Biochemist: The target is UPF0102 protein GX616_18640, from Planctomycetota: MDDRARLGRAGEKESERFLRRQGHKIVCRNYRCPAGEIDLVSLDGKTIVFTEVKTRSDSERANPEDAVNPTKRRRLVASAKCFIQKTRSQGRAYRFDILALTVNAEGGLDVEHFKSAFSCRY

The starting nanobody, numbered sequentially, is: QVQLQESGGGLVQAGGSLRLSCAVSGITFDVLVIYWYRQAPGKQRELVAIILMGNDTEYADSAKGRFTISRDNTKNTVYLQMDNLKPEDTAVYYCNAEYLPDSYWGQGTQVTVSS

Predicted complex (target, then binder):
């Protein structure tokens, strides 16, 4: 397992810990459907949260809109619609978040949470 | 409506094994997040294991390496395989289901581990 795969796995675990500390309940990891995939699905109270996780070096820090390009946004929205249909949760509030993870000087992960990083009418 | 029924508890000697079952009815089974909790007399209820939508699993430190959670979608049942049981595992075991965002509980099944 190479270093990038280890960082990806560590990033996923740290993202879940972070969201749990924020009071989220984790529902699904790496949800896949024909339209695409979603890195994390969680509940923040009654709100379904679809989260994109980005693991980056310090030199790659970017604005939330730069972290998820328009093509990726469309796939996330389509995948979220698949999730909502499969779980029959059409009446629930939902949002799209980004977690940006950066390796710090101590070798740990710094987390930046962008709530409601973009919107979509369902 | 949604119903959860635990079974498989009982008396077992230390070092033995049990498999608990949580049968789920009244809902599409594969969209549930299922938790196993346990509660010993006089203690707080504690998380033991989780199986997420998509079948990823997590375990409390006390359960790692000894307990295995799994699900069988053809039987709408979640299992907790408990191996190498210890007296401190004695508790009532409960299953809990999350069905966005509602939560449902079973009645519990007693596990008693004798030394």
């Amino acid at each position: 397992m190479d270093d990038r795969a280890r960082l990806g796995r560590a990033g996923e675990k740290e993202s879940e810990r972070f969201l749990r500390r924020q009071g989220h309940k984790i529902v699904c990891r790496n949800y896949r459907c024909p339209a695409g995939e979603i890195d994390l699905v969680s509940l923040d109270g009654k709100t379904i949260v679809f989260t994109e996780v980005k693991t980056r070096s310090d030199s790659e820090r970017a604005n939330p809109e730069d972290a998820v390009n328009p093509t990726k946004r469309r796939r996330l929205v389509a995948s979220a619609k698949c999730f909502i249909q499969k779980t029959r949760s059409q009446g629930r509030a939902y949002r799209f978040d980004i977690l940006a993870l950066t390796v710090n000087a101590e070798g740990g992960l710094d987390v930046e949470h962008f709530k409601s990083a973009f919107s979509c009418r369902y | 409506q949604v119903q959860l029924q635990e079974s498989g508890g009982g008396l077992v000697q230390a070092g033995g094994s049990l498999r608990l079952s949580c049968a789920v009815s009244g809902i599409t089974f594969d969209v549930l997040v299922i938790y196993w909790y346990r509660q010993a007399p006089g203690k707080q209820r504690e998380l033991v294991a989780i199986i997420l939508m998509g079948n990823d699993t997590e375990y409390a430190d006390s359960a790692k390496g000894r307990f295995t959670i799994s699900r069988d979608n053809t039987k709408n049942t979640v299992y907790l395989q408990m191996d190498n049981l210890k007296p401190e595992d004695t508790a009532v075991y409960y299953c809990n289901a999350e069905y966005l965002p509602d939560s449902y509980w079973g009645q519990g099944t007693q596990v008693t581990v004798s030394s």

Structural biologist: All structures and binding effects here are computed estimates, untested by experiment.

Biochemist: The first trial swaps the binder's valine 33 to tyrosine and glutamate 98 to glutamine. Val33 packs against target Val27, and Glu98 forms a salt bridge with target Lys25. Does this weaken the interaction?

Structural biologist: Yes, greatly, in the prediction. No reliable complex emerges. Tyrosine may crowd the site, and glutamine gives up the charge pairing.

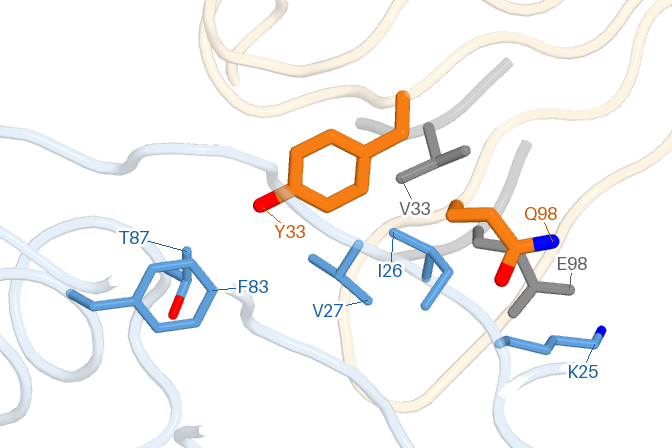
Valine 33 to tyrosine and glutamate 98 to glutamine near target Lys25 and Val27, with old side chains gray, new ones orange and target residues blue. Only one of the repeated predictions is pictured each time, with dashes for its possible hydrogen bonds; the description keeps to bonds found in a majority of the models.

Biochemist: Take tyrosine 35 to threonine, leucine 52 to threonine, glutamate 58 to arginine and tyrosine 99 to aspartate. On the target, Tyr35 grazes Lys25, Leu52 contacts Ile26 and Arg29, Glu58 pairs with Arg20 and Arg29 near Glu16, and Tyr99 brushes Thr87 and Arg88. Is binding better?

Structural biologist: No, predicted binding is far worse, with no dependable pose. Arg58 would face two positive target residues, so repulsion may contribute.

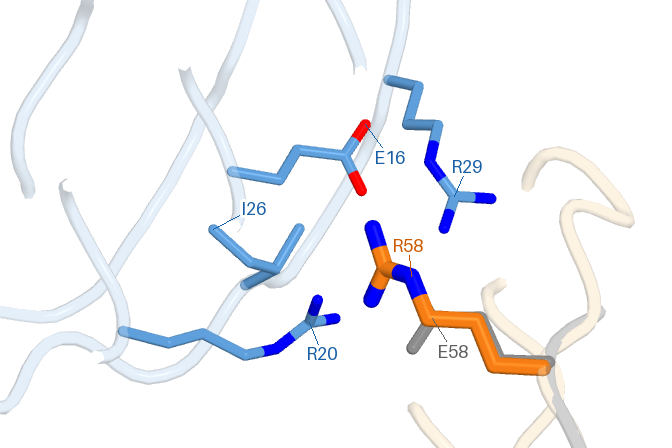
Glutamate 58 to arginine, overlaid near target Glu16, Arg20 and Arg29.

Biochemist: Predict the consequence of threonine 28 to isoleucine and tyrosine 99 to histidine. Thr28 has no consistent contact, and Tyr99 only skims the target.

Structural biologist: Probably stronger engagement, so this becomes the reference, the design to beat and build on. Ile28 packs against target Arg88, and His99 hydrogen-bonds to target Thr87's backbone. Either could help, since both replace residues that made little contact.

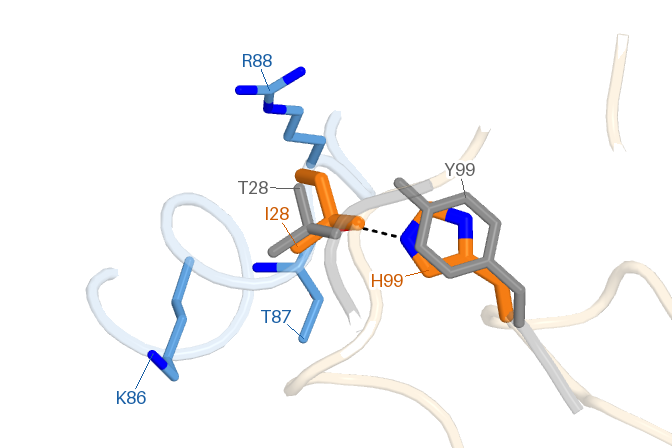
Threonine 28 to isoleucine and tyrosine 99 to histidine near target Thr87 and Arg88.

Biochemist: Val31 rests against the target's helical Lys86 and Thr87, and Asp102 pairs with its Arg92. Is binding tighter or looser with valine 31 to isoleucine and aspartate 102 to tyrosine?

Structural biologist: Much looser, by prediction, and the placement is uncertain. Tyrosine cannot keep the salt bridge, and isoleucine may fit poorly.

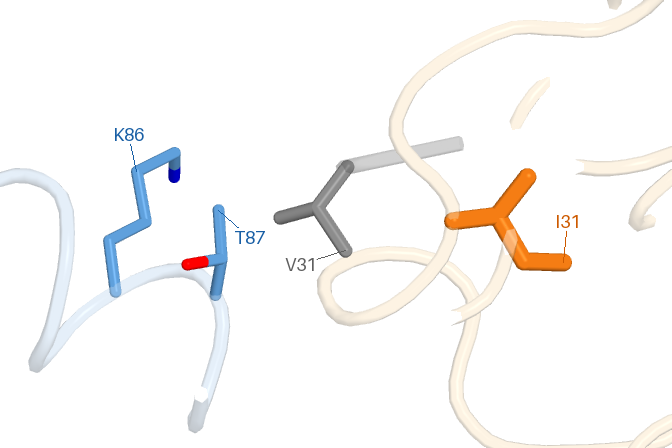
Valine 31 to isoleucine, overlaid near target Lys86 and Thr87.

Biochemist: Now leucine 52 to arginine and leucine 100 to aspartate. Leu52 lies on target Ile26, Val27 and Arg29; Leu100, in CDR3, on target Val27, Leu43, Phe83 and Thr87. Does this bind more tightly?

Structural biologist: No; expected binding is far weaker, without a credible pose. Burying charges against largely hydrophobic surfaces is probably costly.

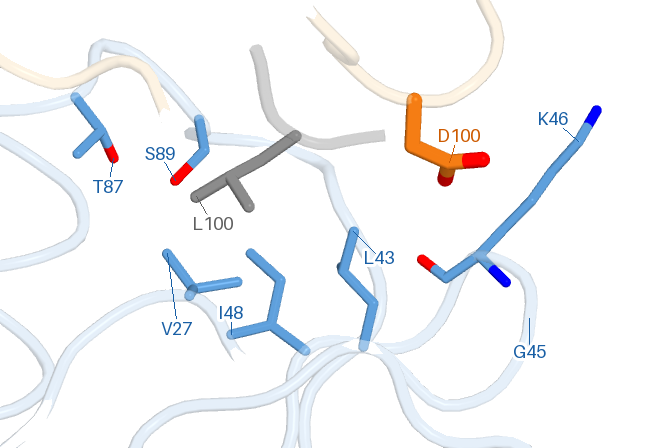
Leucine 100 to aspartate, overlaid near target Val27, Leu43 and Thr87.

Biochemist: Consider valine 31 to isoleucine, glutamate 58 to isoleucine, leucine 100 to arginine and proline 101 to lysine. Pro101 touches target Lys46 and Arg92; the others sit as before. Does that raise, lower or preserve binding?

Structural biologist: It lowers predicted binding sharply, leaving no trustworthy pose. Two added positive charges probably suit this basic region poorly, and Glu58's salt bridges are forfeited.

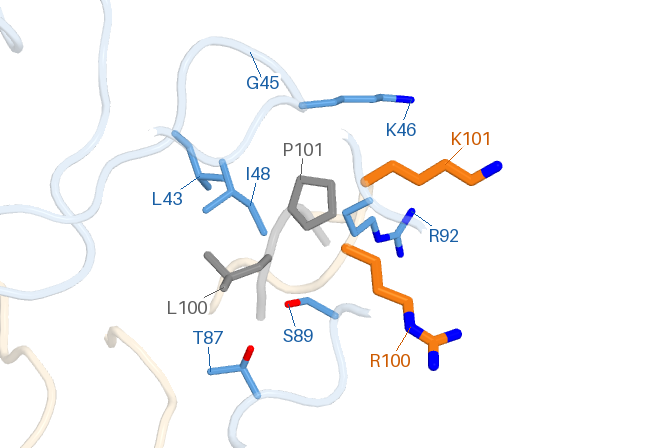
Leucine 100 to arginine and proline 101 to lysine, overlaid near target Leu43, Lys46 and Arg92.

Biochemist: Do aspartate 30 to asparagine, tyrosine 35 to phenylalanine, leucine 52 to phenylalanine and proline 101 to glutamate weaken the interaction? Asp30 pairs with target Lys86, Tyr35 grazes target Lys25 and Ile26, and Leu52 and Pro101 pack as before.

Structural biologist: Yes, severely in the model, which finds no convincing pose. The lost charge at 30 or extra bulk at 52 could contribute.

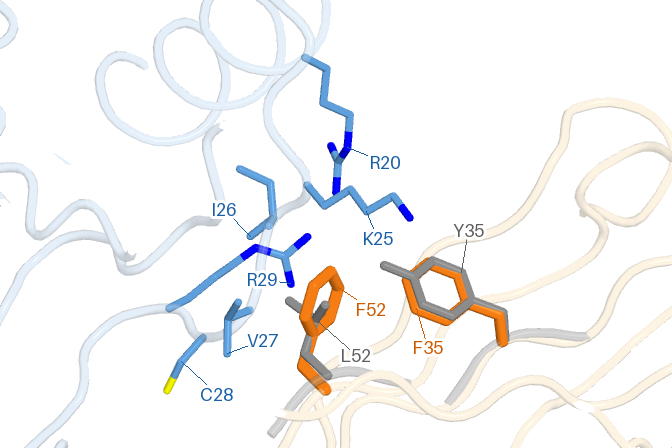
Leucine 52 and tyrosine 35 to phenylalanine, overlaid near target Lys25, Ile26 and Arg29.

Biochemist: Is binding better with isoleucine 28 to arginine and aspartate 30 to leucine? These CDR1 residues contact target Arg88 and Lys86, respectively.

Structural biologist: No, much worse, as computed. Neither replacement holds a contact, and binder Leu100 loses target Val27 and Thr87. Making this loop more positive probably disfavors its approach to those basic residues.

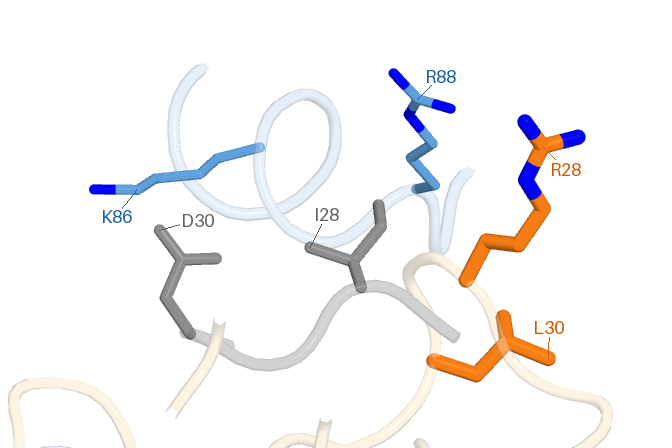
Isoleucine 28 to arginine and aspartate 30 to leucine near target Lys86 and Arg88.

Biochemist: What follows from valine 31 to aspartate, valine 33 to leucine, leucine 52 to arginine and leucine 100 to serine? All four originals pack on the target, the last three sharing its Val27.

Structural biologist: Probably far weaker engagement, with no settled pose. Three hydrophobic side chains become polar or charged, which likely undermines the packing.

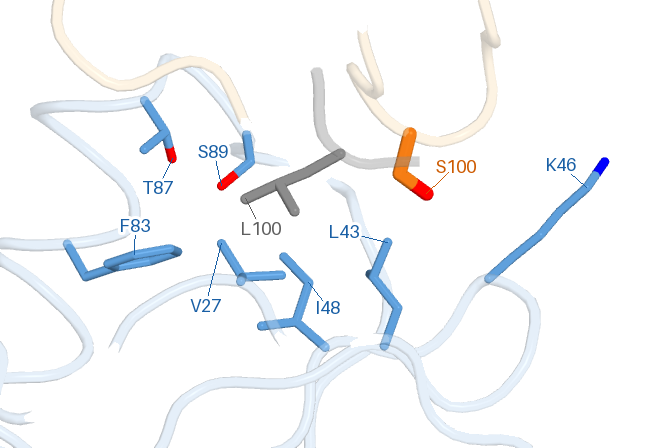
Leucine 100 to serine, overlaid near target Val27, Leu43 and Phe83.

Biochemist: Next come isoleucine 28 to leucine, aspartate 56 to tyrosine, glutamate 98 to isoleucine and proline 101 to phenylalanine. On the target, Ile28 touches Arg88, Asp56 pairs with Arg29, Glu98 with Lys25, and Pro101 meets Lys46 and Arg92. Tighter or looser?

Structural biologist: Tighter, by prediction, and all four carry into the new reference. Phe101 keeps proline's partners and adds target Leu43 and Ile48. Leu28 and Tyr56 pack on their respective arginines, while Ile98 makes no lasting contact. Binder Leu100 loses Leu43, and the salt bridges from 56 and 58 to Arg29 and from 98 to Lys25 disappear. Broader hydrophobic packing may outweigh those losses, though no swap is isolated.

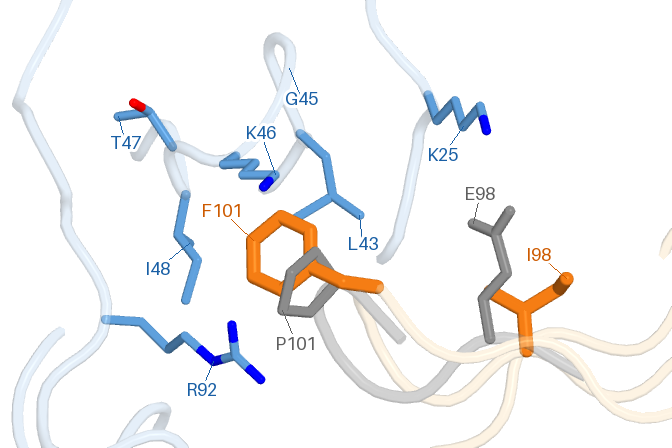
Proline 101 to phenylalanine and glutamate 98 to isoleucine near target Lys25, Leu43 and Ile48.

Biochemist: Do valine 33 to isoleucine and leucine 52 to phenylalanine tighten binding? Both originals touch target Val27, and Leu52 also its Ile26 and Arg29.

Structural biologist: No; modeled binding is far weaker, and the pose unreliable. Both stay hydrophobic but grow, suggesting limited room against this strand.

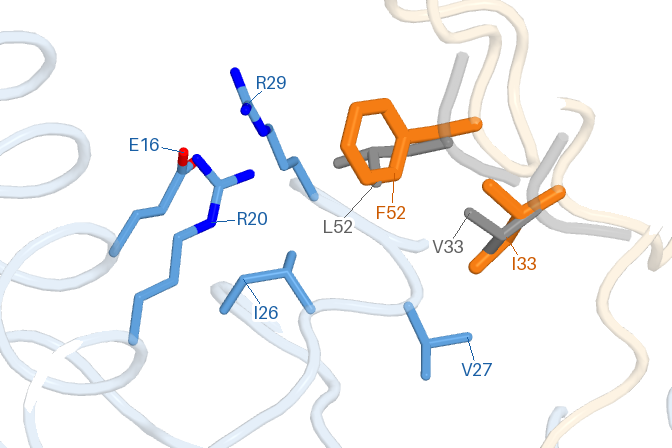
Valine 33 to isoleucine and leucine 52 to phenylalanine near target Ile26, Val27 and Arg29.

Biochemist: Consider aspartate 30 to asparagine, leucine 52 to valine, tyrosine 56 to valine and phenylalanine 101 to glutamine. On the target, Asp30 pairs with Lys86, Leu52 and Tyr56 share Arg29, and Phe101 covers Leu43 and Ile48. What happens to binding?

Structural biologist: The prediction drops steeply, with no clear pose. Smaller or more polar replacements probably sacrifice packing, and the salt bridge cannot form.

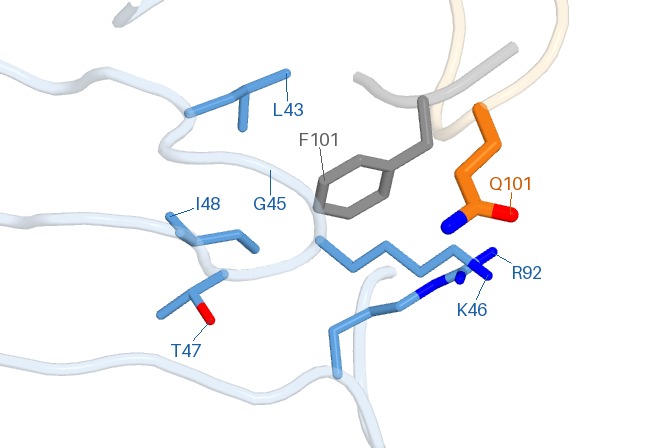
Phenylalanine 101 to glutamine, overlaid near target Leu43, Lys46 and Ile48.

Biochemist: Do valine 31 to tryptophan and phenylalanine 101 to threonine weaken the interaction? Val31 contacts target Lys86 and Thr87; Phe101, target Leu43, Lys46, Ile48 and Arg92.

Structural biologist: Yes, heavily, as modeled, and no placement is convincing. Tryptophan may crowd the helix, while threonine probably cannot span the ring's contacts.

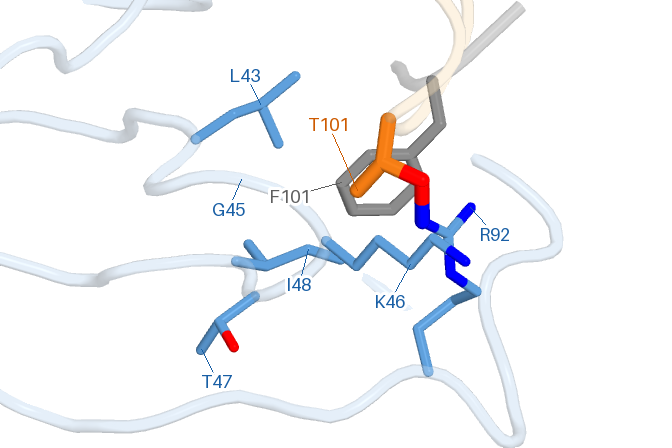
Phenylalanine 101 to threonine near target Leu43, Ile48 and Arg92.

Biochemist: In CDR2, is binding better with leucine 52 to methionine and tyrosine 56 to phenylalanine? Both originals touch target Arg29, and Leu52 also its Ile26 and Val27.

Structural biologist: No, it is predicted to be far worse. Met52 retains only Ile26, although Phe56 stays on Arg29 and binder Glu58 regains its salt bridge there. Leucine's branched shape may matter, but these contacts hardly explain so large a drop.

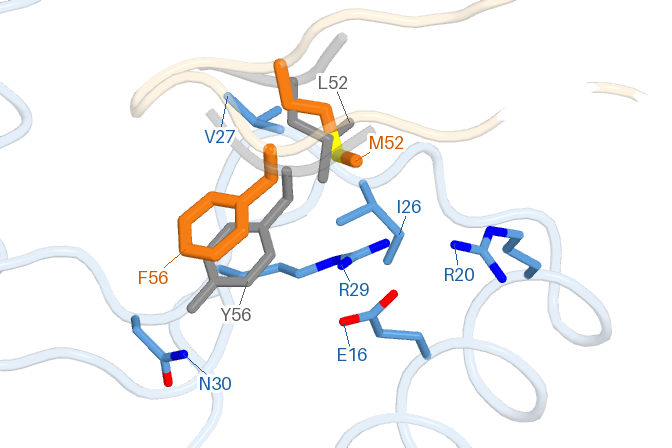
Leucine 52 to methionine and tyrosine 56 to phenylalanine near target Ile26, Val27 and Arg29.

Biochemist: Predict the effect of leucine 28 to threonine, valine 33 to asparagine, tyrosine 56 to serine and histidine 99 to leucine. The originals contact target Arg88, Val27, Arg29 and Thr87's backbone, respectively.

Structural biologist: Probably much weaker engagement. Asn33 hydrogen-bonds to Val27's backbone and Ser56 to Arg29, which binder Glu58 pairs with again. But Thr28 disengages, Leu99 merely brushes Thr87, binder Leu52 loses Ile26 and Val27, and binder Met53 loses its backbone hydrogen bond to Val27. The new polar contacts apparently cannot compensate.

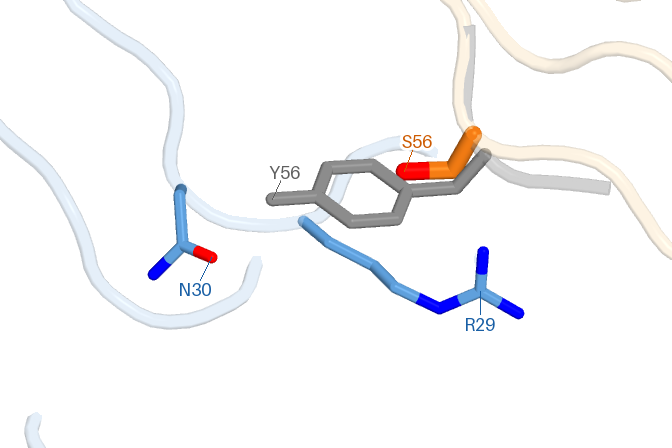
Tyrosine 56 to serine near target Arg29 and Asn30.

Biochemist: Is binding tighter or looser with leucine 28 to tyrosine, aspartate 30 to tyrosine, histidine 99 to asparagine and leucine 100 to methionine? On the target, the originals contact Arg88, Lys86, Thr87, and Val27 with Phe83, respectively.

Structural biologist: Far looser, in the prediction. The tyrosines pack on Arg88 and Lys86, Met100 adds target Leu43, Ile48, Ser89 and a backbone hydrogen bond with Arg92, and binder Ile98 reaches Lys25. However, Asp30's salt bridge and His99's hydrogen bond vanish, binder Val31 loses Lys86, and binder Phe101 loses Leu43 and Lys46. Methionine may gain at its neighbor's expense.

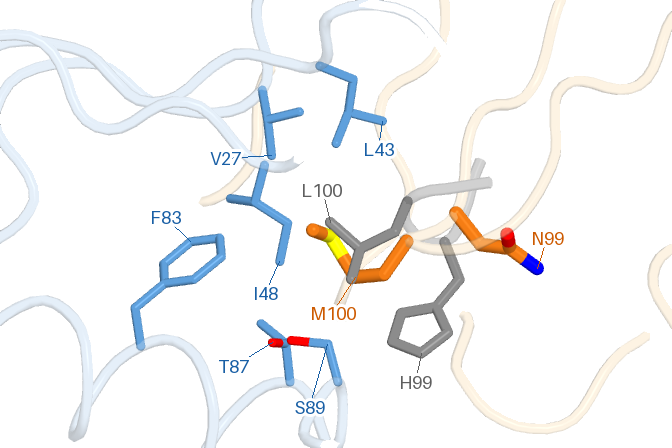
Leucine 100 to methionine and histidine 99 to asparagine near target Leu43, Ile48 and Thr87.

Biochemist: Which design is best overall?

Structural biologist: The reference carrying Leu28, Tyr56, Ile98, His99 and Phe101. It has a confidently modeled interface and far better predicted binding than the start: QVQLQESGGGLVQAGGSLRLSCAVSGILFDVLVIYWYRQAPGKQRELVAIILMGNYTEYADSAKGRFTISRDNTKNTVYLQMDNLKPEDTAVYYCNAIHLFDSYWGQGTQVTVSS

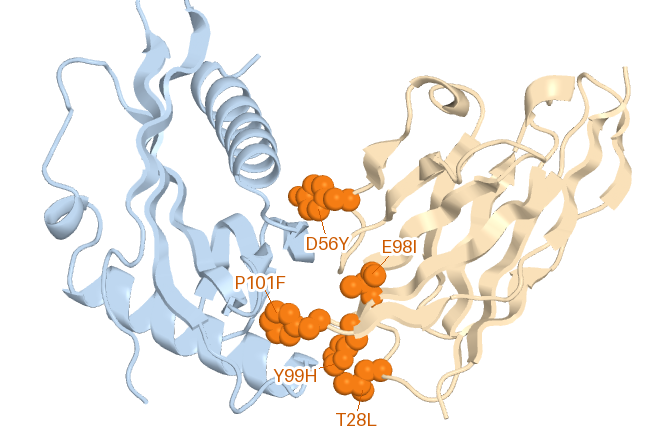
The final complex, with the target pale blue, the binder pale orange and changed side chains as orange spheres.

Biochemist: What does this target want from a binder?

Structural biologist: The predictions favor closely fitted hydrophobic side chains: binder Val31 against the helix, Val33 and Leu52 on the strand around target Val27, Leu100 on target Val27 and Phe83, and aromatic Phe101 reaching target Leu43 and Ile48. Binder Met53, never swapped, bridges strand and helix and pairs backbones with Val27.

Around these, they favor acidic Asp30 and Glu58 opposite target Lys86 and Arg20, Leu28 and Tyr56 against target arginines, and His99 bonding to target Thr87's backbone. They disfavor added positive charge, polar replacements in the hydrophobic center, and extra bulk at binder positions 31, 33 and 52. Every trial combines swaps, so each preference remains an inference.